Designing a minibinder for a bacterial Sel1 repeat protein

Target, a bacterial Sel1 repeat family protein, possibly a single domain: MNLSESEIMDLNSGLKALEDKHFARAAQLLSPLAEKGEPEAQHRMAVMYQNGLGIHRNETAAALWMKMSADQGYELAWHGMGFMFMEGEGVEKNAQEAIKWFTKGIDAGLIGSMTTLAMMYKEGNGVEKNPEEAERLLKLAGF

Starting binder, 63 residues: MKEVIKAIEIIENRVYTLVLMLQYLLAERTFEVIKNYSEYMKAYKENRDILTEVFDIKEKLEQ

The site on the target includes helical residues such as Lys21's neighbours Leu18 and Phe23, along with Asn51, Phe83, Glu87, Thr115 and Met119. Its loops contribute Lys21 itself, Gly52 to Gly54, His56, Arg57, Glu89 and Phe143. The binder meets it with two helices and their connecting loop. Every structure and every change in binding here is computed, not measured.

All mutations are in the binder. Each candidate is built on and compared with the baseline, the best design so far.

1. Problem: Estimate whether arginine 29 to methionine, with arginine 48 to histidine, improves, impairs or maintains binding. Solution: It is predicted to impair binding severely. In the baseline, Arg29 rests on target Ile111 and Phe143, while Arg48 lies against target Asn51 and Arg57 and forms a salt bridge with target Glu89. The candidate cannot be placed reliably, and neither mutation can be blamed alone.

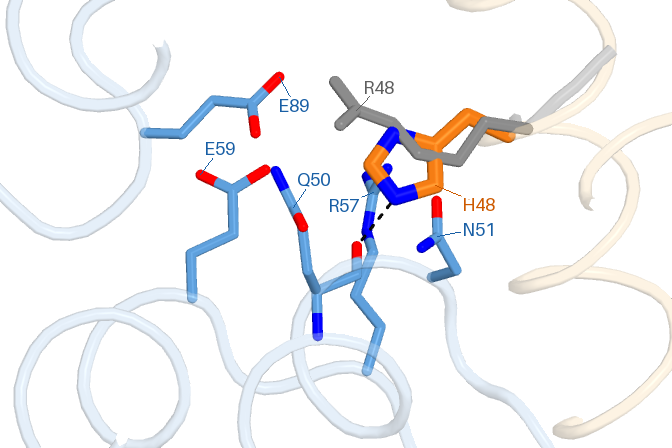
Arginine 48 to histidine near target Asn51, Arg57 and Glu89, with the old side chain gray, the new one orange and target residues blue. These views use one predicted model apiece and draw its polar contacts as dashes; the text goes by what most predictions agree on, which may be fewer bonds.

2. Problem: Characterise the outcome of phenylalanine 31 to alanine, with glutamate 59 to lysine. Solution: Predicted binding is about unchanged. Ala31 only grazes target Phe143, and Lys59 loses the glutamate's hydrogen bond and packing with target His56. Both contacts seem dispensable, and the baseline stays.

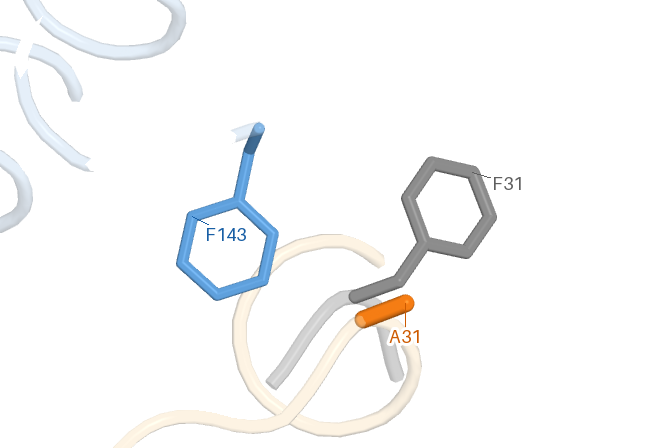
Phenylalanine 31 to alanine beside target Phe143.

3. Problem: In what direction, if any, would tyrosine 37 to leucine, with arginine 48 to tryptophan, move binding? Solution: Sharply downward, by prediction. The mutations remove the ring lying on target Met119 and the charge paired with target Glu89. No dependable binding pose emerges.

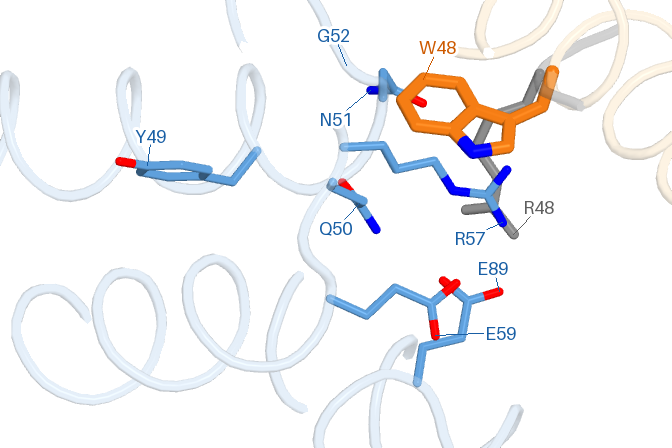
Arginine 48 to tryptophan, overlaid on the earlier pose, near target Asn51, Arg57 and Glu89.

4. Problem: Does the tyrosine 37 to serine candidate bind more tightly or more loosely than the baseline? Solution: More loosely, as modelled. Serine scarcely reaches target Met119, which tyrosine covers. Although Arg48 gains a backbone hydrogen bond to target Arg57, the lost packing probably matters more.

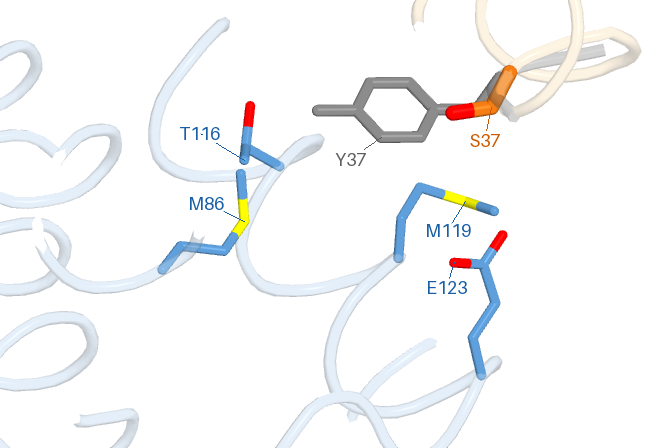
Tyrosine 37 to serine near target Met119 and Glu123.

5. Problem: Should tyrosine 16 to glutamine go into the next round? Solution: Yes; it is predicted to boost binding and becomes the baseline. Glutamine keeps tyrosine's packing on target Phe23 and Leu53, so local contacts do not explain the gain. A new hydrogen bond elsewhere, from Arg29 to target Thr115, may contribute.

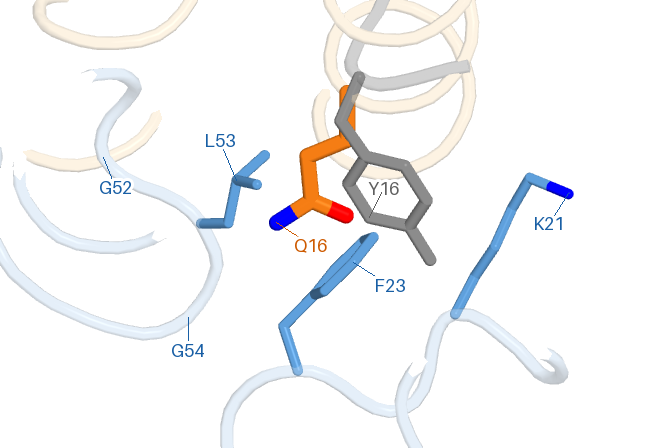
Tyrosine 16 to glutamine beside target Phe23 and Leu53.

6. Problem: Estimate the effect on binding of leucine 20 to phenylalanine. Solution: It likely improves predicted binding, and is carried forward. Leucine touches target Phe23 and Leu53; the broader ring also reaches target Leu18 and Lys21, plausibly burying more nonpolar surface. Gln16 gains a hydrogen bond to the backbone of target Gly54, while Gln23 loses its bonds to target Gln50 and Asn51.

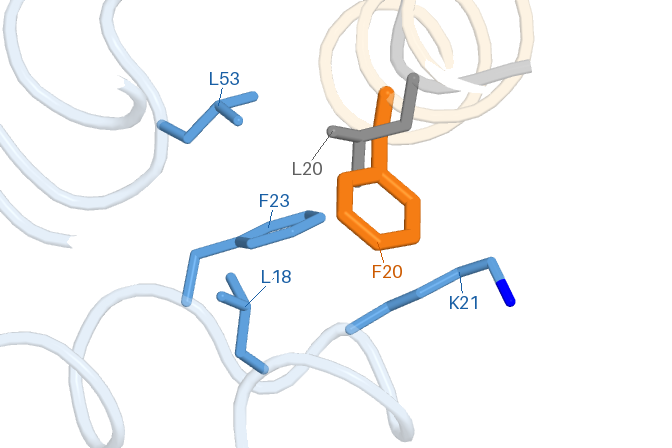
Leucine 20 to phenylalanine among target Leu18, Lys21, Phe23 and Leu53.

7. Problem: Characterise the outcome of phenylalanine 55 to tyrosine. Solution: Computed binding is much the same. Either ring sits against target Ile55 and His56, and the added hydroxyl finds no partner. Ile34 loses contact with target Leu138, and the baseline stays.

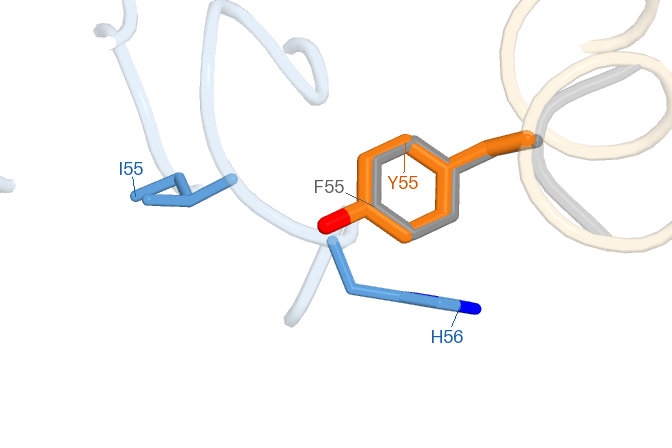
Phenylalanine 55 to tyrosine beside target Ile55 and His56.

8. Problem: Which way, if any, would tyrosine 44 to tryptophan, with arginine 48 to histidine, move binding? Solution: Far downward, in the prediction. Trp44 keeps the hydrogen bond to target Asn51 and the packing on target Phe83. However, neither new residue packs on target Asn51, and Lys45 stops packing on target Glu87. His48, shorter than arginine and mostly uncharged, loses the salt bridge to target Glu89, a plausible but unisolated cause.

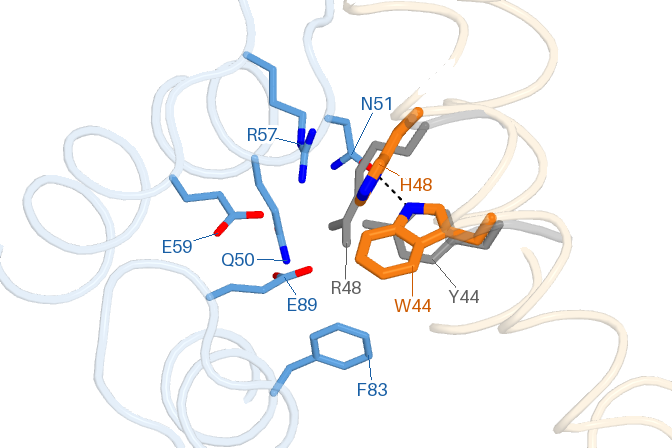
Arginine 48 to histidine and tyrosine 44 to tryptophan near target Asn51, Arg57, Phe83 and Glu89.

9. Problem: Does arginine 29 to lysine, with phenylalanine 31 to histidine, give a tighter or looser binder? Solution: A tighter one, by prediction, so both join the baseline. In the loop, Lys29 preserves arginine's hydrogen bonds to target Thr115 and Thr116, and its packing shifts from target Gly112 and Thr115 to both threonines. His31 settles against target Phe143, which Phe31 now only skims. The credit cannot be divided.

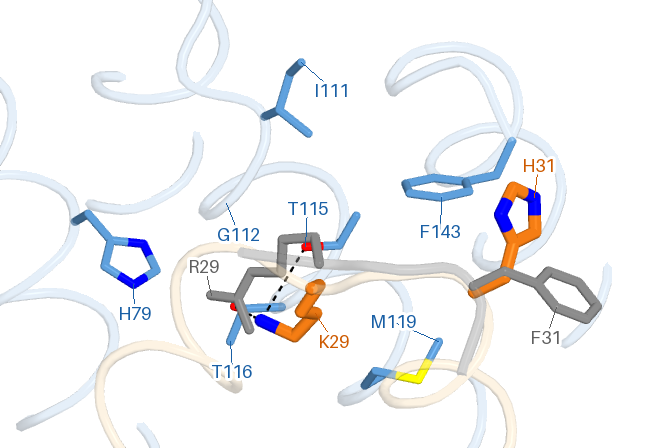
Arginine 29 to lysine and phenylalanine 31 to histidine near target Thr115, Thr116 and Phe143.

10. Problem: Should valine 19 to glutamate go forward? Solution: No; it is predicted to undermine binding badly. Valine nestles against target Asn51 and Leu53, whereas glutamate keeps only the latter, and Lys29 lets go of target Thr116. Placing an unpaired charge against a leucine is probably costly.

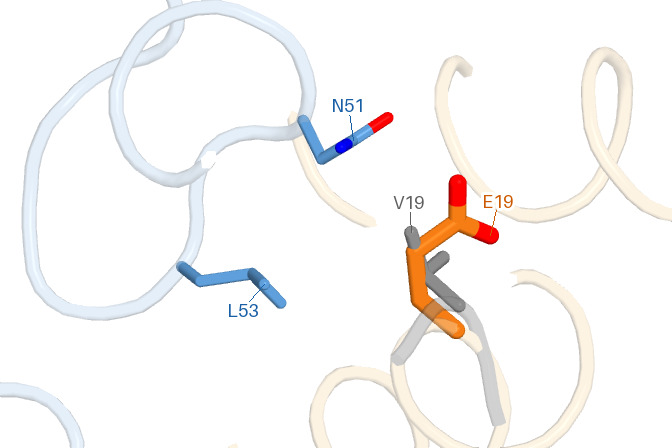
Valine 19 to glutamate beside target Asn51 and Leu53.

11. Problem: Estimate the effect of histidine 31 to glutamate. Solution: It likely maintains predicted binding. Glutamate gives up most of the contact with target Phe143, again suggesting that position 31 contributes little. His31 stays.

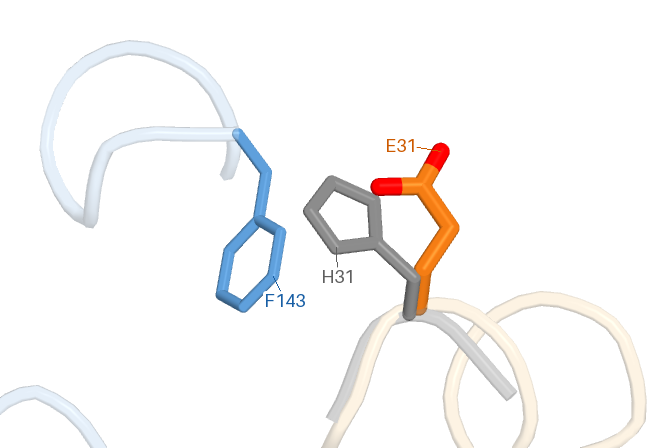
Histidine 31 to glutamate beside target Phe143.

12. Problem: Characterise the outcome of tyrosine 37 to methionine, with arginine 48 to phenylalanine. Solution: Predicted binding is greatly impaired. Tyr37 spans target Met119 and Glu123 in the baseline, and phenylalanine cannot replace Arg48's salt bridge to target Glu89. The candidate has no trustworthy pose in which to separate the effects.

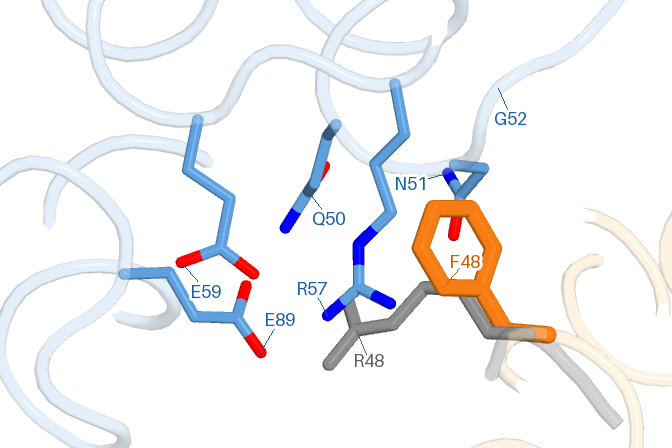
Arginine 48 to phenylalanine, overlaid on the earlier pose, near target Asn51, Arg57 and Glu89.

13. Problem: In what direction, if any, would glutamine 16 to tryptophan, with glutamine 23 to methionine, move binding? Solution: Downward, as computed. Trp16 still touches target Phe23, but hydrogen-bonds to the backbone of target Gly52 instead of Gly54. Met23 adds packing on target Val47, Asn51 and Leu53, while Phe20 loses target Leu18. A bulky ring at 16 may disturb this patch, though the pair leaves that uncertain.

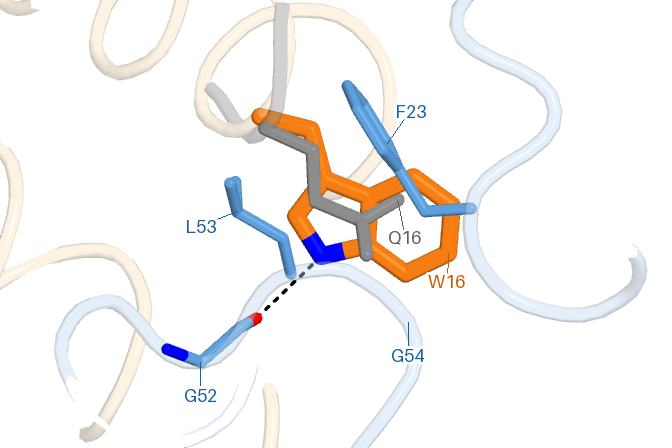
Glutamine 16 to tryptophan near target Phe23, Gly52 and Gly54.

14. Problem: Does the lysine 29 to glutamine candidate bind more tightly or more loosely? Solution: Neither; it is expected to bind about as well. Glutamine loses packing on target Thr116 but still hydrogen-bonds to it and to target Thr115, so those bonds seem to matter more than charge. Lys29 stays.

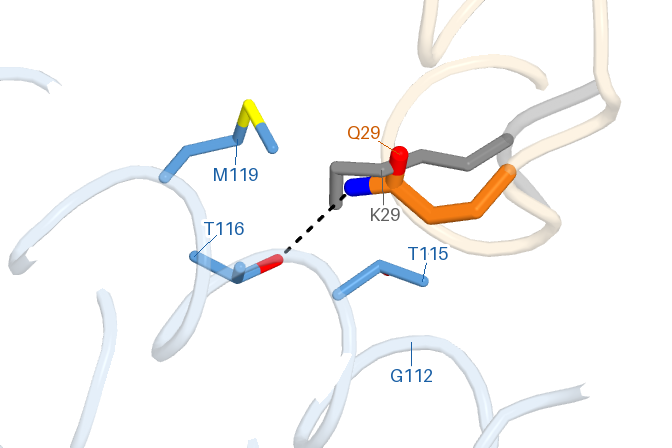
Lysine 29 to glutamine beside target Thr115 and Thr116.

15. Problem: Should glutamine 16 to aspartate go into the next round? Solution: No; predicted binding weakens. Aspartate keeps contact with target Phe23 but loses the hydrogen bond to the backbone of target Gly54, probably because it is shorter and has no side-chain donor.

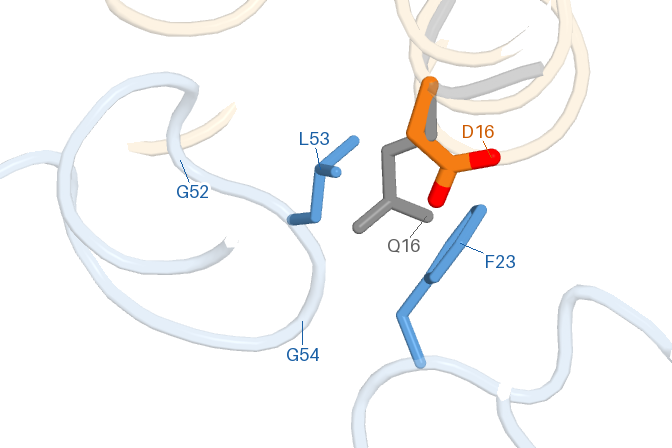
Glutamine 16 to aspartate near target Phe23 and Gly54.

16. Problem: Estimate the effect of phenylalanine 55 to histidine. Solution: It likely maintains computed binding. The ring trades target Ile55 and His56 for target Gly52, so its exact placement seems unimportant. Phe55 stays.

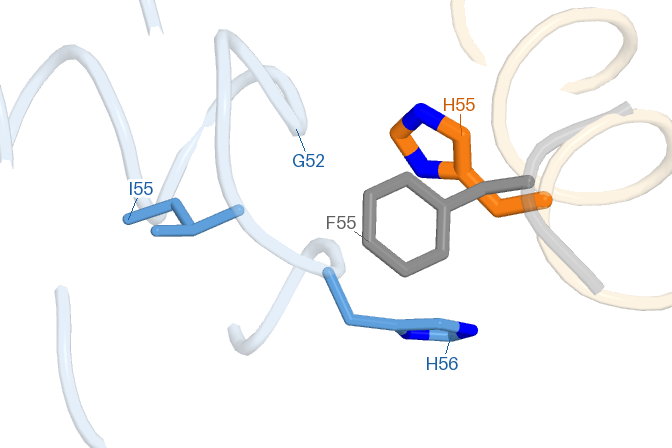
Phenylalanine 55 to histidine near target Gly52, Ile55 and His56.

17. Problem: Characterise the outcome of valine 19 to arginine, with arginine 48 to histidine. Solution: Modelled binding is heavily impaired, and no pose is convincing. A long, charged side chain replaces the valine against target Asn51 and Leu53, and the arginine that pairs with target Glu89 is gone. Either could be responsible.

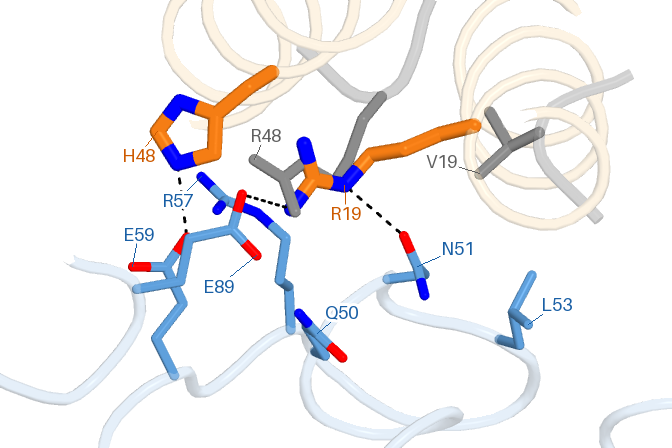
Arginine 48 to histidine and valine 19 to arginine near target Asn51, Leu53, Arg57 and Glu89.

18. Problem: Which way, if any, would methionine 21 to aspartate, with glutamine 23 to phenylalanine, move binding? Solution: Upward, by prediction, and both enter the baseline. The old side chains only brush the target. Binder Asp21 now forms a salt bridge with target Lys21, and binder Phe23 lies across target Val47, Gln50 and Asn51. Either or both may supply the gain.

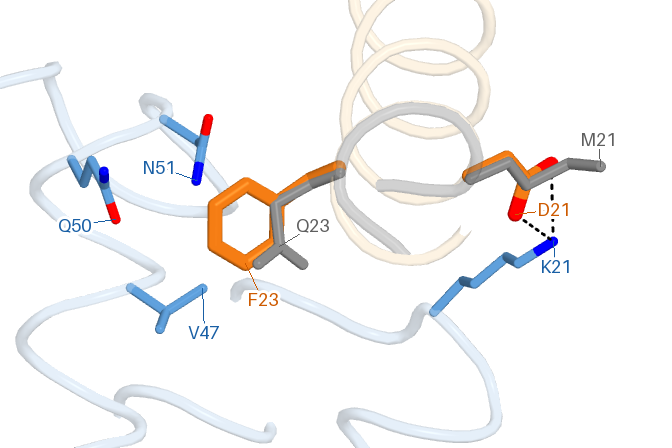
Glutamine 23 to phenylalanine and methionine 21 to aspartate near target Lys21, Val47, Gln50 and Asn51.

19. Problem: Does aspartate 56 to serine give a tighter or looser binder? Solution: Neither; predicted binding holds roughly level. The hydrogen bond to target His56 disappears, while Gln16 picks up contact with target Leu53. That bond appears optional, and Asp56 stays.

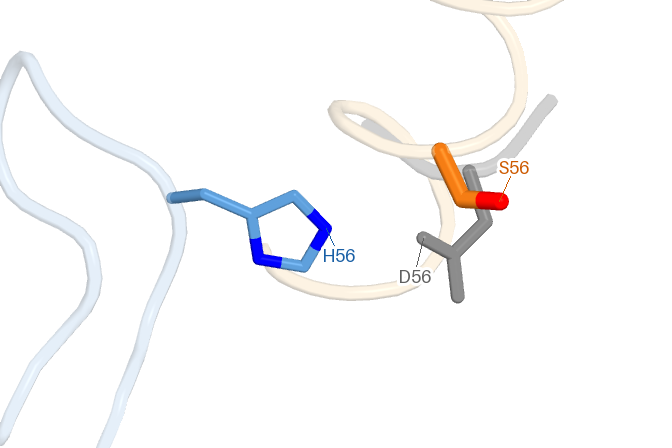
Aspartate 56 to serine beside target His56.

The best design is candidate 18, carrying Gln16, Phe20, Asp21, Phe23, Lys29 and His31. It is predicted to bind far better than the start, with a confidently modelled interface.

Final binder: MKEVIKAIEIIENRVQTLVFDLFYLLAEKTHEVIKNYSEYMKAYKENRDILTEVFDIKEKLEQ

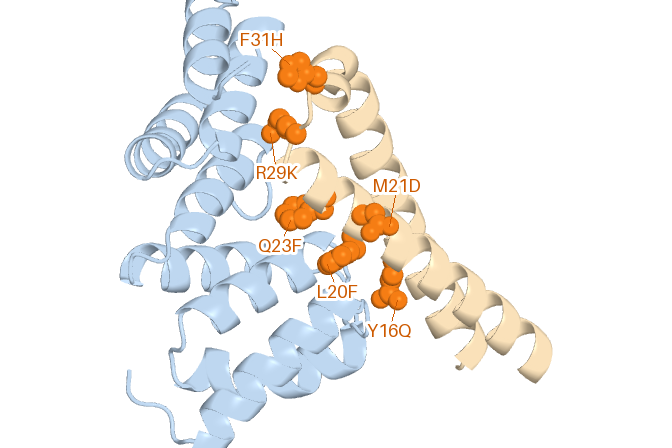
The final complex, with the target pale blue, the binder pale orange and side chains that differ from the start as orange spheres.

On the binder's first helix, the predictions favor glutamine at 16 to reach the backbone of target Gly54, valine at 19, and phenylalanine at 20 over the nonpolar patch around target Phe23. Aspartate at 21 and phenylalanine at 23 are favored as a pair. Loop position 29 suits a hydrogen-bonding side chain facing target Thr115 and Thr116.

On the second helix, they favor keeping Tyr37 over target Met119 and Arg48 paired with target Glu89. Every candidate lacking Arg48 fares far worse, although each carries a second mutation. Binder positions 31, 55, 56 and 59 tolerate the changes tried. The predictions argue against charge at 19, aspartate at 16, a small side chain at 37 and aromatic replacements at 48.